The starting design is an antibody Fv that sits against an antibiotic biosynthesis monooxygenase from Arthrobacter.

Target sequence: METSAYAIVHFFPGGTKDQYEASVAAAHPGEGQRPPGQIFHAAGPSDGGWRVIAIHESKESWESFRDSTLMPLLQKGVEGGFTTMPEATEIPLHNLLM

Starting design: VH: EVQLVQSGAEVKKPGESLKISCKGSGYGFSPKTIGWVRQMPGKGLEWMGMISIGDGITYYSEKFKVQVTISADKSISTAYLQWSSLKASDTAMYYCARLAQSREYNKDYWGQGTLVTVSS VL: DIVMTQTPLSLSVTPGQPASISCRSSQSLLQWNGNTNVHWYLQKPGQSPQLLIYEVSNRASGVPDRFSGSGSGTDFTLKISRVEAEDVGVYYCMQFTIVNTTFGQGTKVEIK

Computed backbone of the complex, before any changes:
């Protein structure tokens, strides 16, 4: 089964729940809502930091969000948000079962 | 033997383009983030910006965001610093670095530097 | 940008004597960072910068215990309990965030 879905995993070394909450509040359209085209969002503590797993409906959807929303917001900065540079892994998904 | 290896020194004229590189080297070393630092002759260190190699997201200091382009090729673990039109004031040593970010990630790696000389 | 201001900009020290370098940020780093990512570097003549102290007070691997860091909020200090000839060079403080990373102007340390 093929899908166009595209996953991005971000790891924030030393990241905390409070920093994540502030960053999400700035990057998402509203409480409990996902950006347009993002079909999955999960996050939690991992390996001494914070890990965010997002899936977009396509690579183009991810790149649109990255370029139009995420990159400008990060360039401006988020008070109380993550203070470490995230490590990113992009995954063109072969299969998605939800 | 893990290190960041930068491309060699450059002698250029004003108006020319230039792209310099920074590559992770050594068994088991794959830097995920690379920053760039400028040091003009006889001057201090200036942060220019950085890139997350895995997704191409870049962060520029305000001073440099229109002067240079930072990019990466993740297939070869390489970051780039690029000028479309060099000025004499771009003469400097340029370092790349992967910085310590936390207690668990507490080691820096610095490239050897790339000297760029721009003169008519 | 957050400005990091170092004092003094130059320091001439008799070998074996202590040295102290101050770094002040233009705004509180505690509230901005959540953690205080203030680091200290030494650039020896002709070399790349090397990390001495990370996160205000933690010595990097291989750094002698004569180096110590302290501070909070806007005021940070690097101390060398007994300066040795190998300690000459330019010392920089740095604060690191995703979008707002800045160095101090540097403090040149010389042996007199």
């Amino acid at each position: 089964m093929e899908t166009s879905a595209y996953a991005i995993v971000h790891f924030f070394p030393g990241g905390t729940k409070d920093q994540y909450e502030a960053s999400v509040a700035a990057a998402h359209p509203g409480e409990g809502q996902r950006p347009p085209g993002q079909i999955f969002h999960a996050a939690g503590p991992s390996d001494g930091g914070w890990r965010v797993i997002a899936i977009h409906e396509s690579k183009e959807s991810w790149e649109s969000f990255r370029d139009s929303t995420l990159m400008p917001l990060l360039q401006k900065g988020v008070e109380g948000g993550f203070t470490t540079m995230p490590e990113a892994t992009e995954i063109p998904l072969h299969n998605l079962l939800m | 033997e893990v290190q960041l290896v930068q491309s060699g020194a450059e002698v250029k004229k004003p108006g020319e383009s230039l792209k310099i590189s920074c590559k992770g080297s050594g068994y088991g070393f794959s830097p995920k983030t690379i920053g760039w630092v400028r040091q003009m002759p006889g001057k201090g260190l200036e942060w220019m910006g950085m890139i997350s190699i895995g997704d191409g997201i870049t962060y520029y200091s305000e001073k440099f965001k229109v002067q240079v382009t930072i990019s990466a090729d993740k297939s070869i673990s390489t970051a780039y610093l690029q000028w479309s039109s060099l000025k004499a004031s771009d003469t400097a040593m340029y370092y790349c670095a992967r910085l310590a970010q936390s207690r668990e990630y507490n080691k820096d790696y610095w490239g050897q530097g790339t000297l760029v000389t721009v003169s008519s | 940008d957050i400005v990091m201001t170092q004092t003094p900009l130059s320091l001439s020290v008799t070998p074996g004597q202590p040295a102290s370098i101050s770094c002040r940020s233009s705004q509180s780093l505690l509230q901005w960072n959540g953690n205080t990512n203030v680091h200290w570097y030494l650039q020896k003549p002709g070399q790349s910068p090397q990390l001495l102290i990370y996160e205000v007070s933690n010595r990097a691997s291989g750094v002698p215990d004569r180096f110590s860091g302290s501070g909070s909020g806007t005021d940070f200090t690097l101390k060398i309990s007994r300066v040795e000839a190998e300690d000459v060079g330019v010392y920089y403080c740095m604060q690191f965030t995703i979008v707002n990373t800045t160095f101090g102007q540097g403090t040149k340390v010389e042996i007199k």

All structures here are predicted, and the binding outcomes are computed from them rather than measured. Numbering runs sequentially along each chain.

VH T33, M50 and Y59 and VL I98 gather around M85 in a target loop, whose backbone hydrogen-bonds with VH S52 and Q101. VH I57 lies against the target's helical R66, L70 and M71. VH D55 hydrogen-bonds to target H10, and VH K74 forms a salt bridge with target E90.

Consider VH E104V. Does it raise, lower, or preserve predicted binding to the target? It preserves it. The CDR-H3 glutamate only grazes target G48, whereas valine rests against F11 and G48. VH Y105 also engages target E87, but VH D55 loses contact with target E90. The starting design remains the current lead.

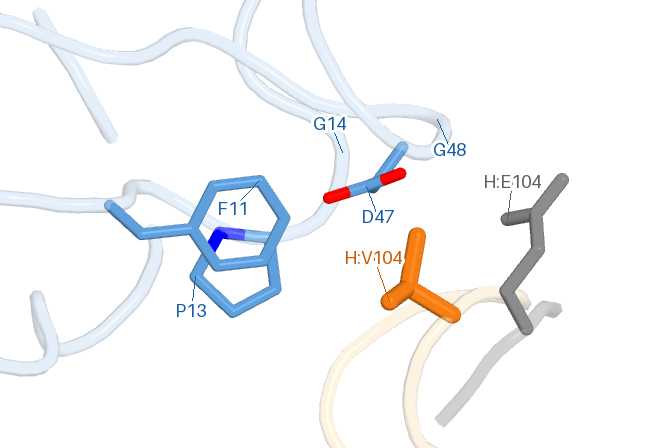
VH E104V near target F11, P13 and G48, with the old side chain gray, the new one orange and target residues blue. Throughout, dashed lines are the polar contacts of just the one model drawn; the text goes by what most predictions agree on, which may be fewer bonds.

Is the VH D55K and I57Y mutant predicted to strengthen or weaken binding? It is predicted to weaken it, and no reliable pose emerges. Reversing the charge beside target H10 or crowding the helix with a large ring could each be responsible.

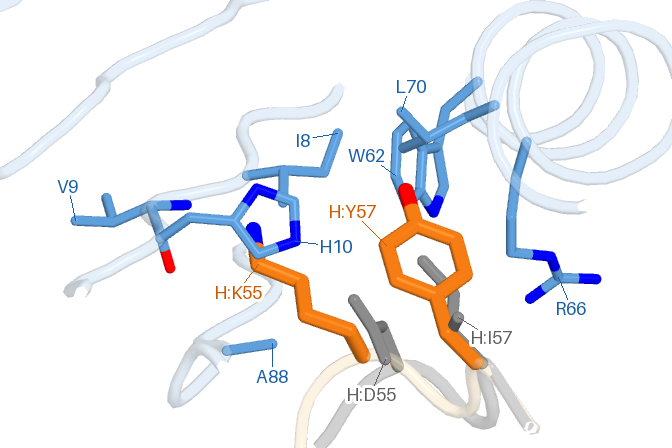
VH D55K and I57Y laid onto the earlier pose, near target H10, W62, R66 and L70.

Is VH T58A deleterious to predicted binding? Yes, it is. This CDR-H2 threonine only brushes target M71 and Q75, and the mutant cannot be placed with confidence, so the contacts do not explain the loss.

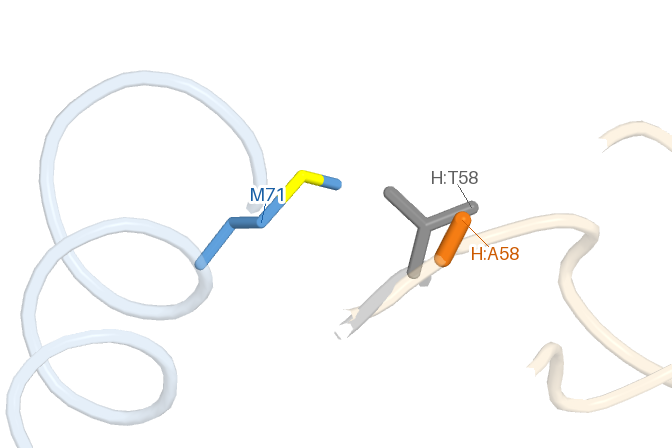
VH T58A laid onto the earlier pose, beside target M71.

Does predicted binding survive VH S52K and G54K with VL T97N intact? No, it weakens, and the pose is uncertain. In the current lead, VH S52 bonds to the backbone of target P86, VH G54 skims target A88 and E90, and VL T97 skims target T83. Two long lysines may not fit where such small residues sit, though no mutation is isolated.

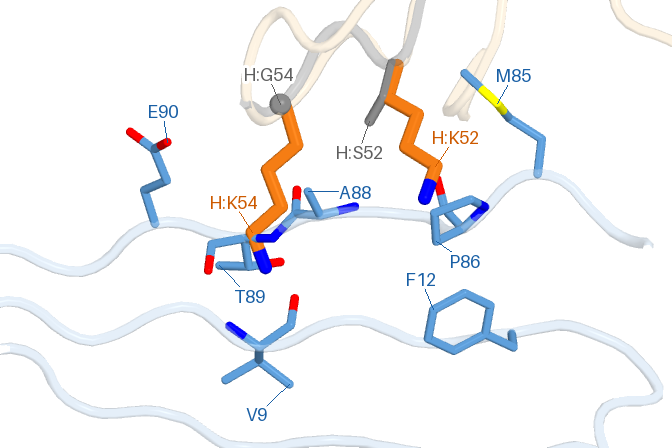
VH S52K and G54K laid onto the earlier pose, near target P86, A88 and E90.

Consider VH Q101R. Does it raise, lower, or preserve modelled binding? It lowers it, leaving no dependable pose. The glutamine lies against target T84 and hydrogen-bonds to the M85 backbone, an arrangement that the longer, charged arginine probably cannot reproduce.

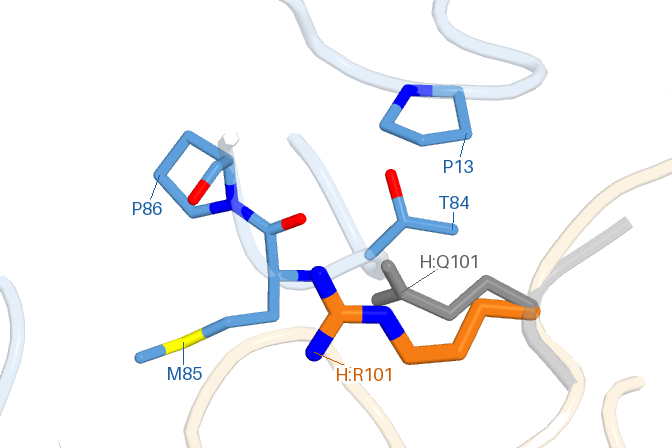
VH Q101R laid onto the earlier pose, near target T84, M85 and P86.

Is the VH P31N and I57L mutant predicted to strengthen or weaken binding? It is predicted to strengthen it, and it becomes the current lead. Proline has no steady contact, while asparagine makes a backbone-to-backbone hydrogen bond with target A88. Leucine keeps isoleucine's contacts with target R66, L70 and M71. VH K32 also gains a salt bridge to target E87, and VL I98 reaches target L74. Either mutation could supply the benefit.

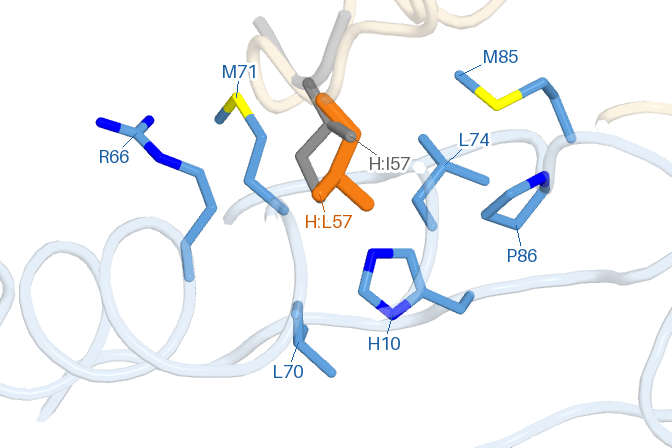
VH I57L among target R66, L70, M71 and L74.

Is VH E104V deleterious to predicted binding in this new background? Yes, it is. Valine meets target P13 and G48, where glutamate has no lasting contact. However, the hydrogen bonds from VH N31 to target A88 and from VH D55 to target H10 disappear, which may outweigh the added packing.

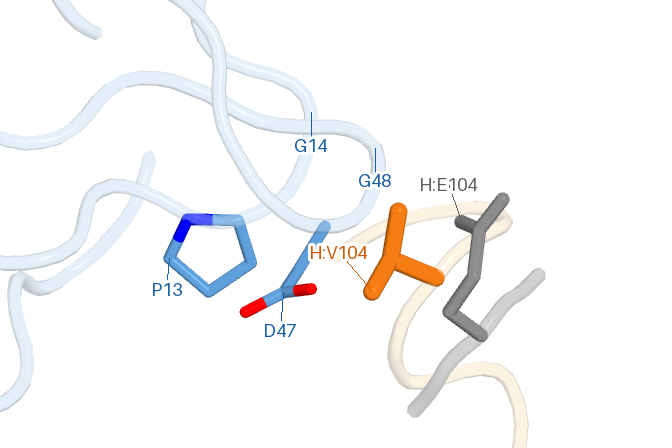
VH E104V near target P13, G14, D47 and G48.

Does predicted binding survive VL W32S intact? Yes, and it improves greatly, making this the current lead. The CDR-L1 tryptophan presses against target D18, while serine just grazes Q19. A small polar side chain may suit this polar patch better than a bulky ring. The contacts do not explain the size of the gain, which comes despite losing the bond from VH N31 to target A88.

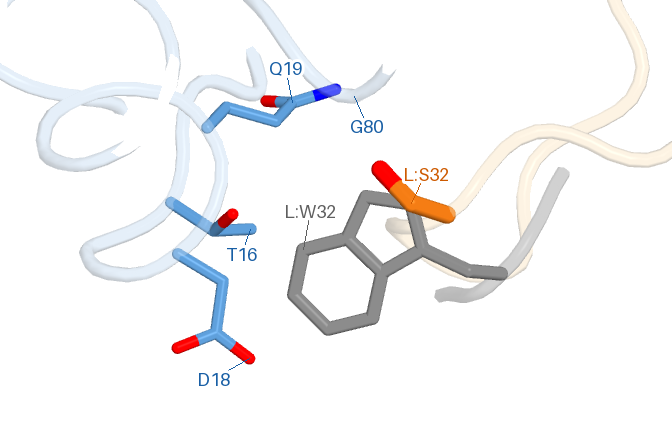
VL W32S near target T16, D18 and Q19.

Consider VH Y105L. Does it raise, lower, or preserve computed binding? It preserves it. Tyrosine touches target P13 and E87 and hydrogen-bonds to E87, whereas leucine hardly reaches E87. The bond from VH N31 to target A88 returns, perhaps compensating. The current lead keeps its tyrosine.

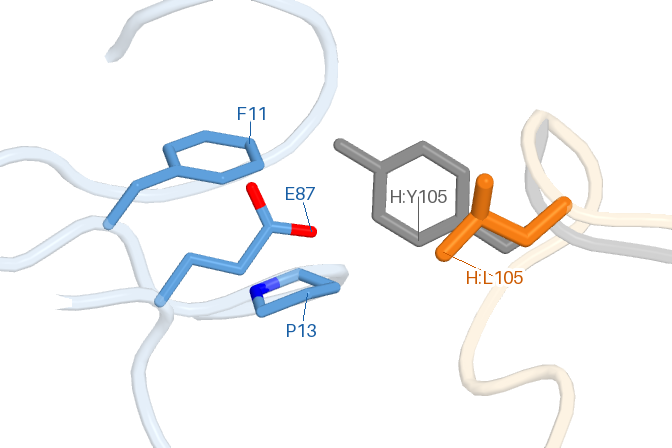
VH Y105L near target F11, P13 and E87.

Is the VH S30T mutant predicted to strengthen or weaken binding? Neither; predicted binding stays about the same. Serine has no stable contact and threonine only brushes target A88, so the extra methyl group seems to matter little. The mutation is not kept.

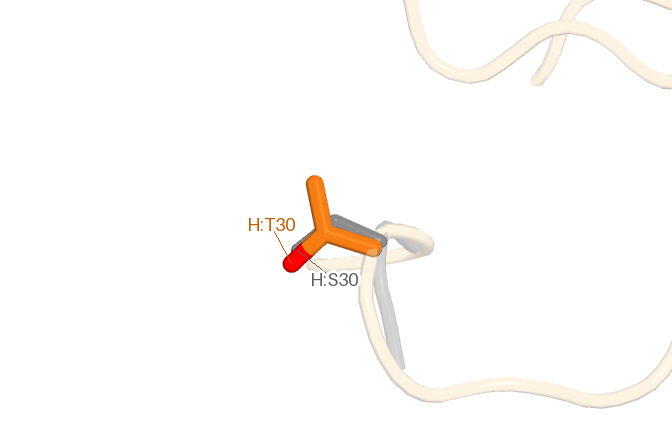
VH S30T, with no target residue close enough to be drawn.

Is VH I51P with VL S32T deleterious to predicted binding? Yes, severely, and no trustworthy pose remains. The original residues make only glancing contacts, VH I51 with target M85 and VL S32 with target Q19. Proline may distort the backbone leading into CDR-H2, but its effect cannot be separated from threonine's.

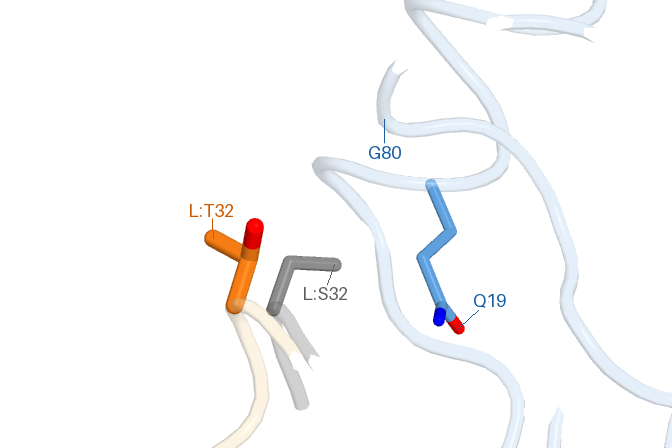
VL S32T laid onto the earlier pose, near target Q19 and G80.

Does predicted binding survive VH D55S and L57I intact? No, it weakens sharply. Serine keeps the backbone hydrogen bond to target R66 but loses aspartate's bond to H10 and its packing against W62, A88 and E90. Isoleucine trades target L70 for L74. The lost aspartate contacts look the likelier cause, although both positions change together.

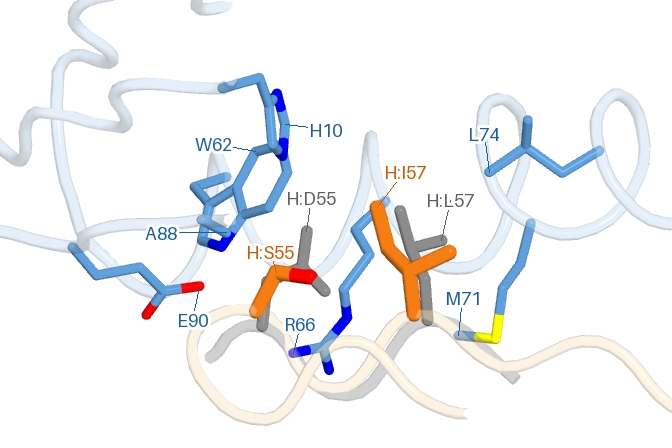
VH D55S and L57I near target H10, W62, R66 and L74.

Consider VH K32H with Q101R. Does the pair raise, lower, or preserve predicted binding? It lowers it. Histidine gives up lysine's salt bridge to target E87. Arginine lies against target P13 and E87 instead of holding T84 and the M85 backbone, and VH Y105 loses its grip on target E87. Since VH Q101R is also unfavorable alone, it plausibly shares the blame.

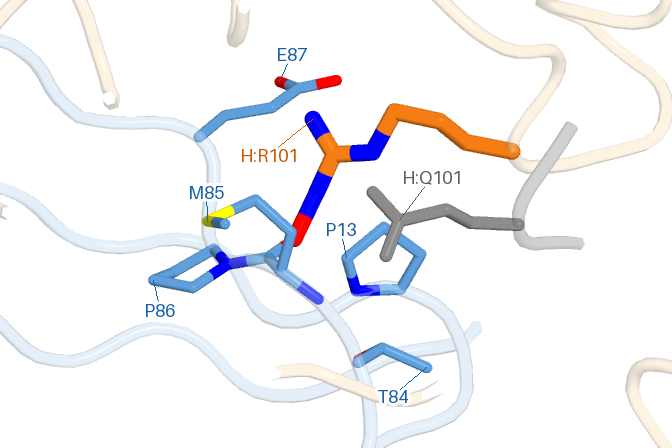
VH Q101R near target P13, T84, M85 and E87.

Is the mutant with VH S102R and VL N33R predicted to strengthen or weaken binding? It is predicted to weaken it. The VH arginine touches target F11 in place of P13, and the VL arginine exchanges a hydrogen bond to the target G14 backbone for a salt bridge with D18. Packing of VH Y105 on target E87 and of VL Q31 on target T83 is lost, suggesting that the long side chains disturb their neighbors.

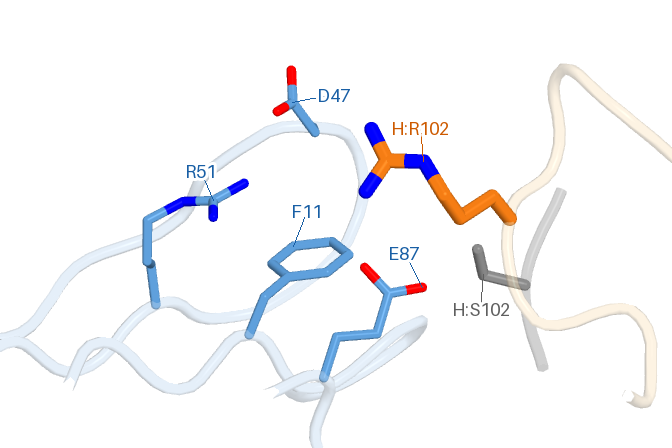
VH S102R near target F11, D47, R51 and E87, with the old binder laid onto the new pose.

Is VH Y59L deleterious to modelled binding? No, it is neutral. Leucine retains tyrosine's contacts with target L74 and Q75 and adds M85, while VL I98 loses target L74 and M85. The hydrophobic packing appears simply to be redistributed, and the current lead stands.

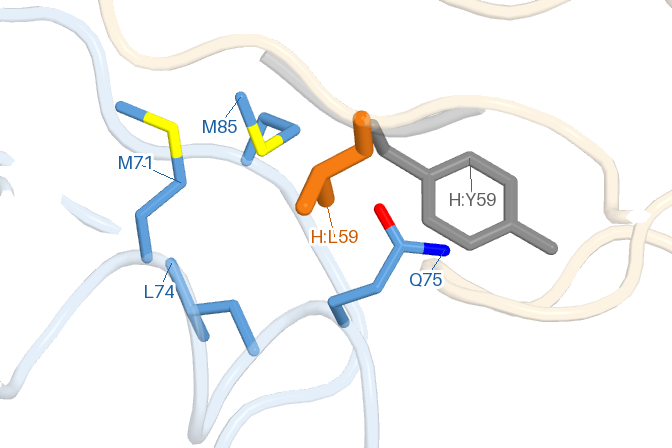
VH Y59L near target L74, Q75 and M85.

Does predicted binding survive VH T33V intact? Yes, and it improves, so this mutant becomes the current lead. Valine keeps threonine's contact with target M85 and adds E87. VH S52 now also touches target M85, and VH N31 regains its bond to target A88. Swapping a hydroxyl for a methyl preserves the shape and probably better suits the nonpolar methionine.

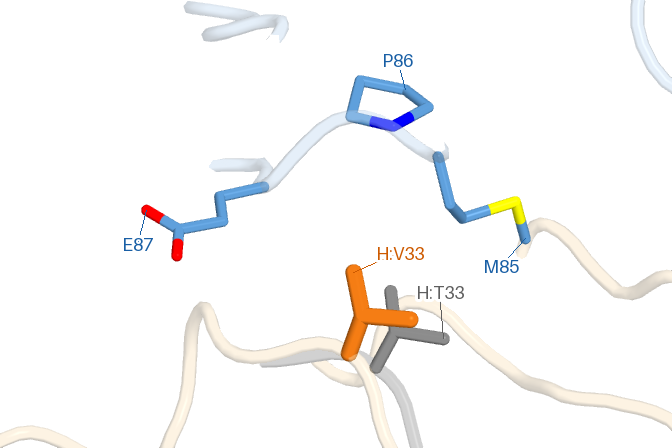
VH T33V beside target M85, P86 and E87.

Consider VH E104V with VL F96H and T97S. Do they raise, lower, or preserve predicted binding? They raise it, and all three are carried forward. Valine extends glutamate's contact with target G48 to F11 and P13. VL H96 loses phenylalanine's faint touch on target T83, while VL S97 keeps threonine's. VH Q101 gains packing on target M85, and VH V33 loses target E87. Because VH E104V alone is neutral or harmful in earlier backgrounds, it cannot take the credit by itself.

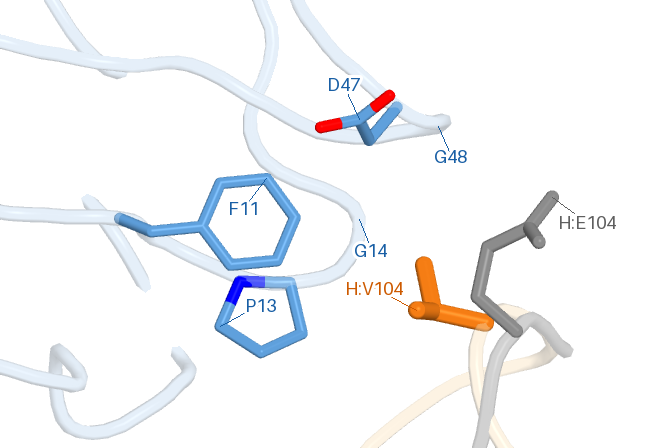
VH E104V near target F11, P13 and G48.

This mutant is the best of the series, predicted to bind far better than the start and modelled with a confident interface. It carries VH P31N, T33V, I57L and E104V, with VL W32S, F96H and T97S.

Final design: VH: EVQLVQSGAEVKKPGESLKISCKGSGYGFSNKVIGWVRQMPGKGLEWMGMISIGDGLTYYSEKFKVQVTISADKSISTAYLQWSSLKASDTAMYYCARLAQSRVYNKDYWGQGTLVTVSS VL: DIVMTQTPLSLSVTPGQPASISCRSSQSLLQSNGNTNVHWYLQKPGQSPQLLIYEVSNRASGVPDRFSGSGSGTDFTLKISRVEAEDVGVYYCMQHSIVNTTFGQGTKVEIK

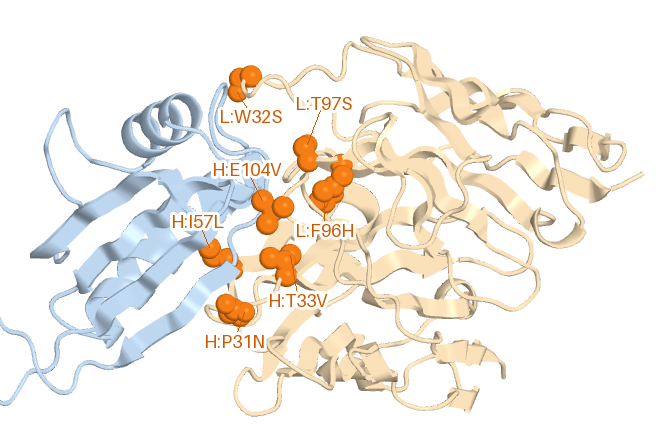
The whole final complex, with the target pale blue, the binder pale orange and side chains that differ from the start as orange spheres.

Against this target, the predictions favor nonpolar side chains around its M85 and its helical L70, M71 and L74. VH V33, M50, L57 and Y59 and VL I98 supply them, and leucine serves about as well at VH 59. Around that core they favor well-placed polar groups: VH D55 for target H10, VH K32 and K74 for target E87 and E90, and VH S52 and Q101 for the backbone of target P86 and M85. At VL 32, near target D18 and Q19, they strongly prefer serine to tryptophan. VH 30 and 105 tolerate the replacements tried, while the value of valine at VH 104 depends on the rest of the design.

The predictions disfavor arginine at VH 101 and alanine at VH 58. With less certainty, because the mutations come in combinations, they also argue against giving up VH D55, putting proline at VH 51, or introducing long, positively charged side chains at VH 52, 54 and 102 or VL 33.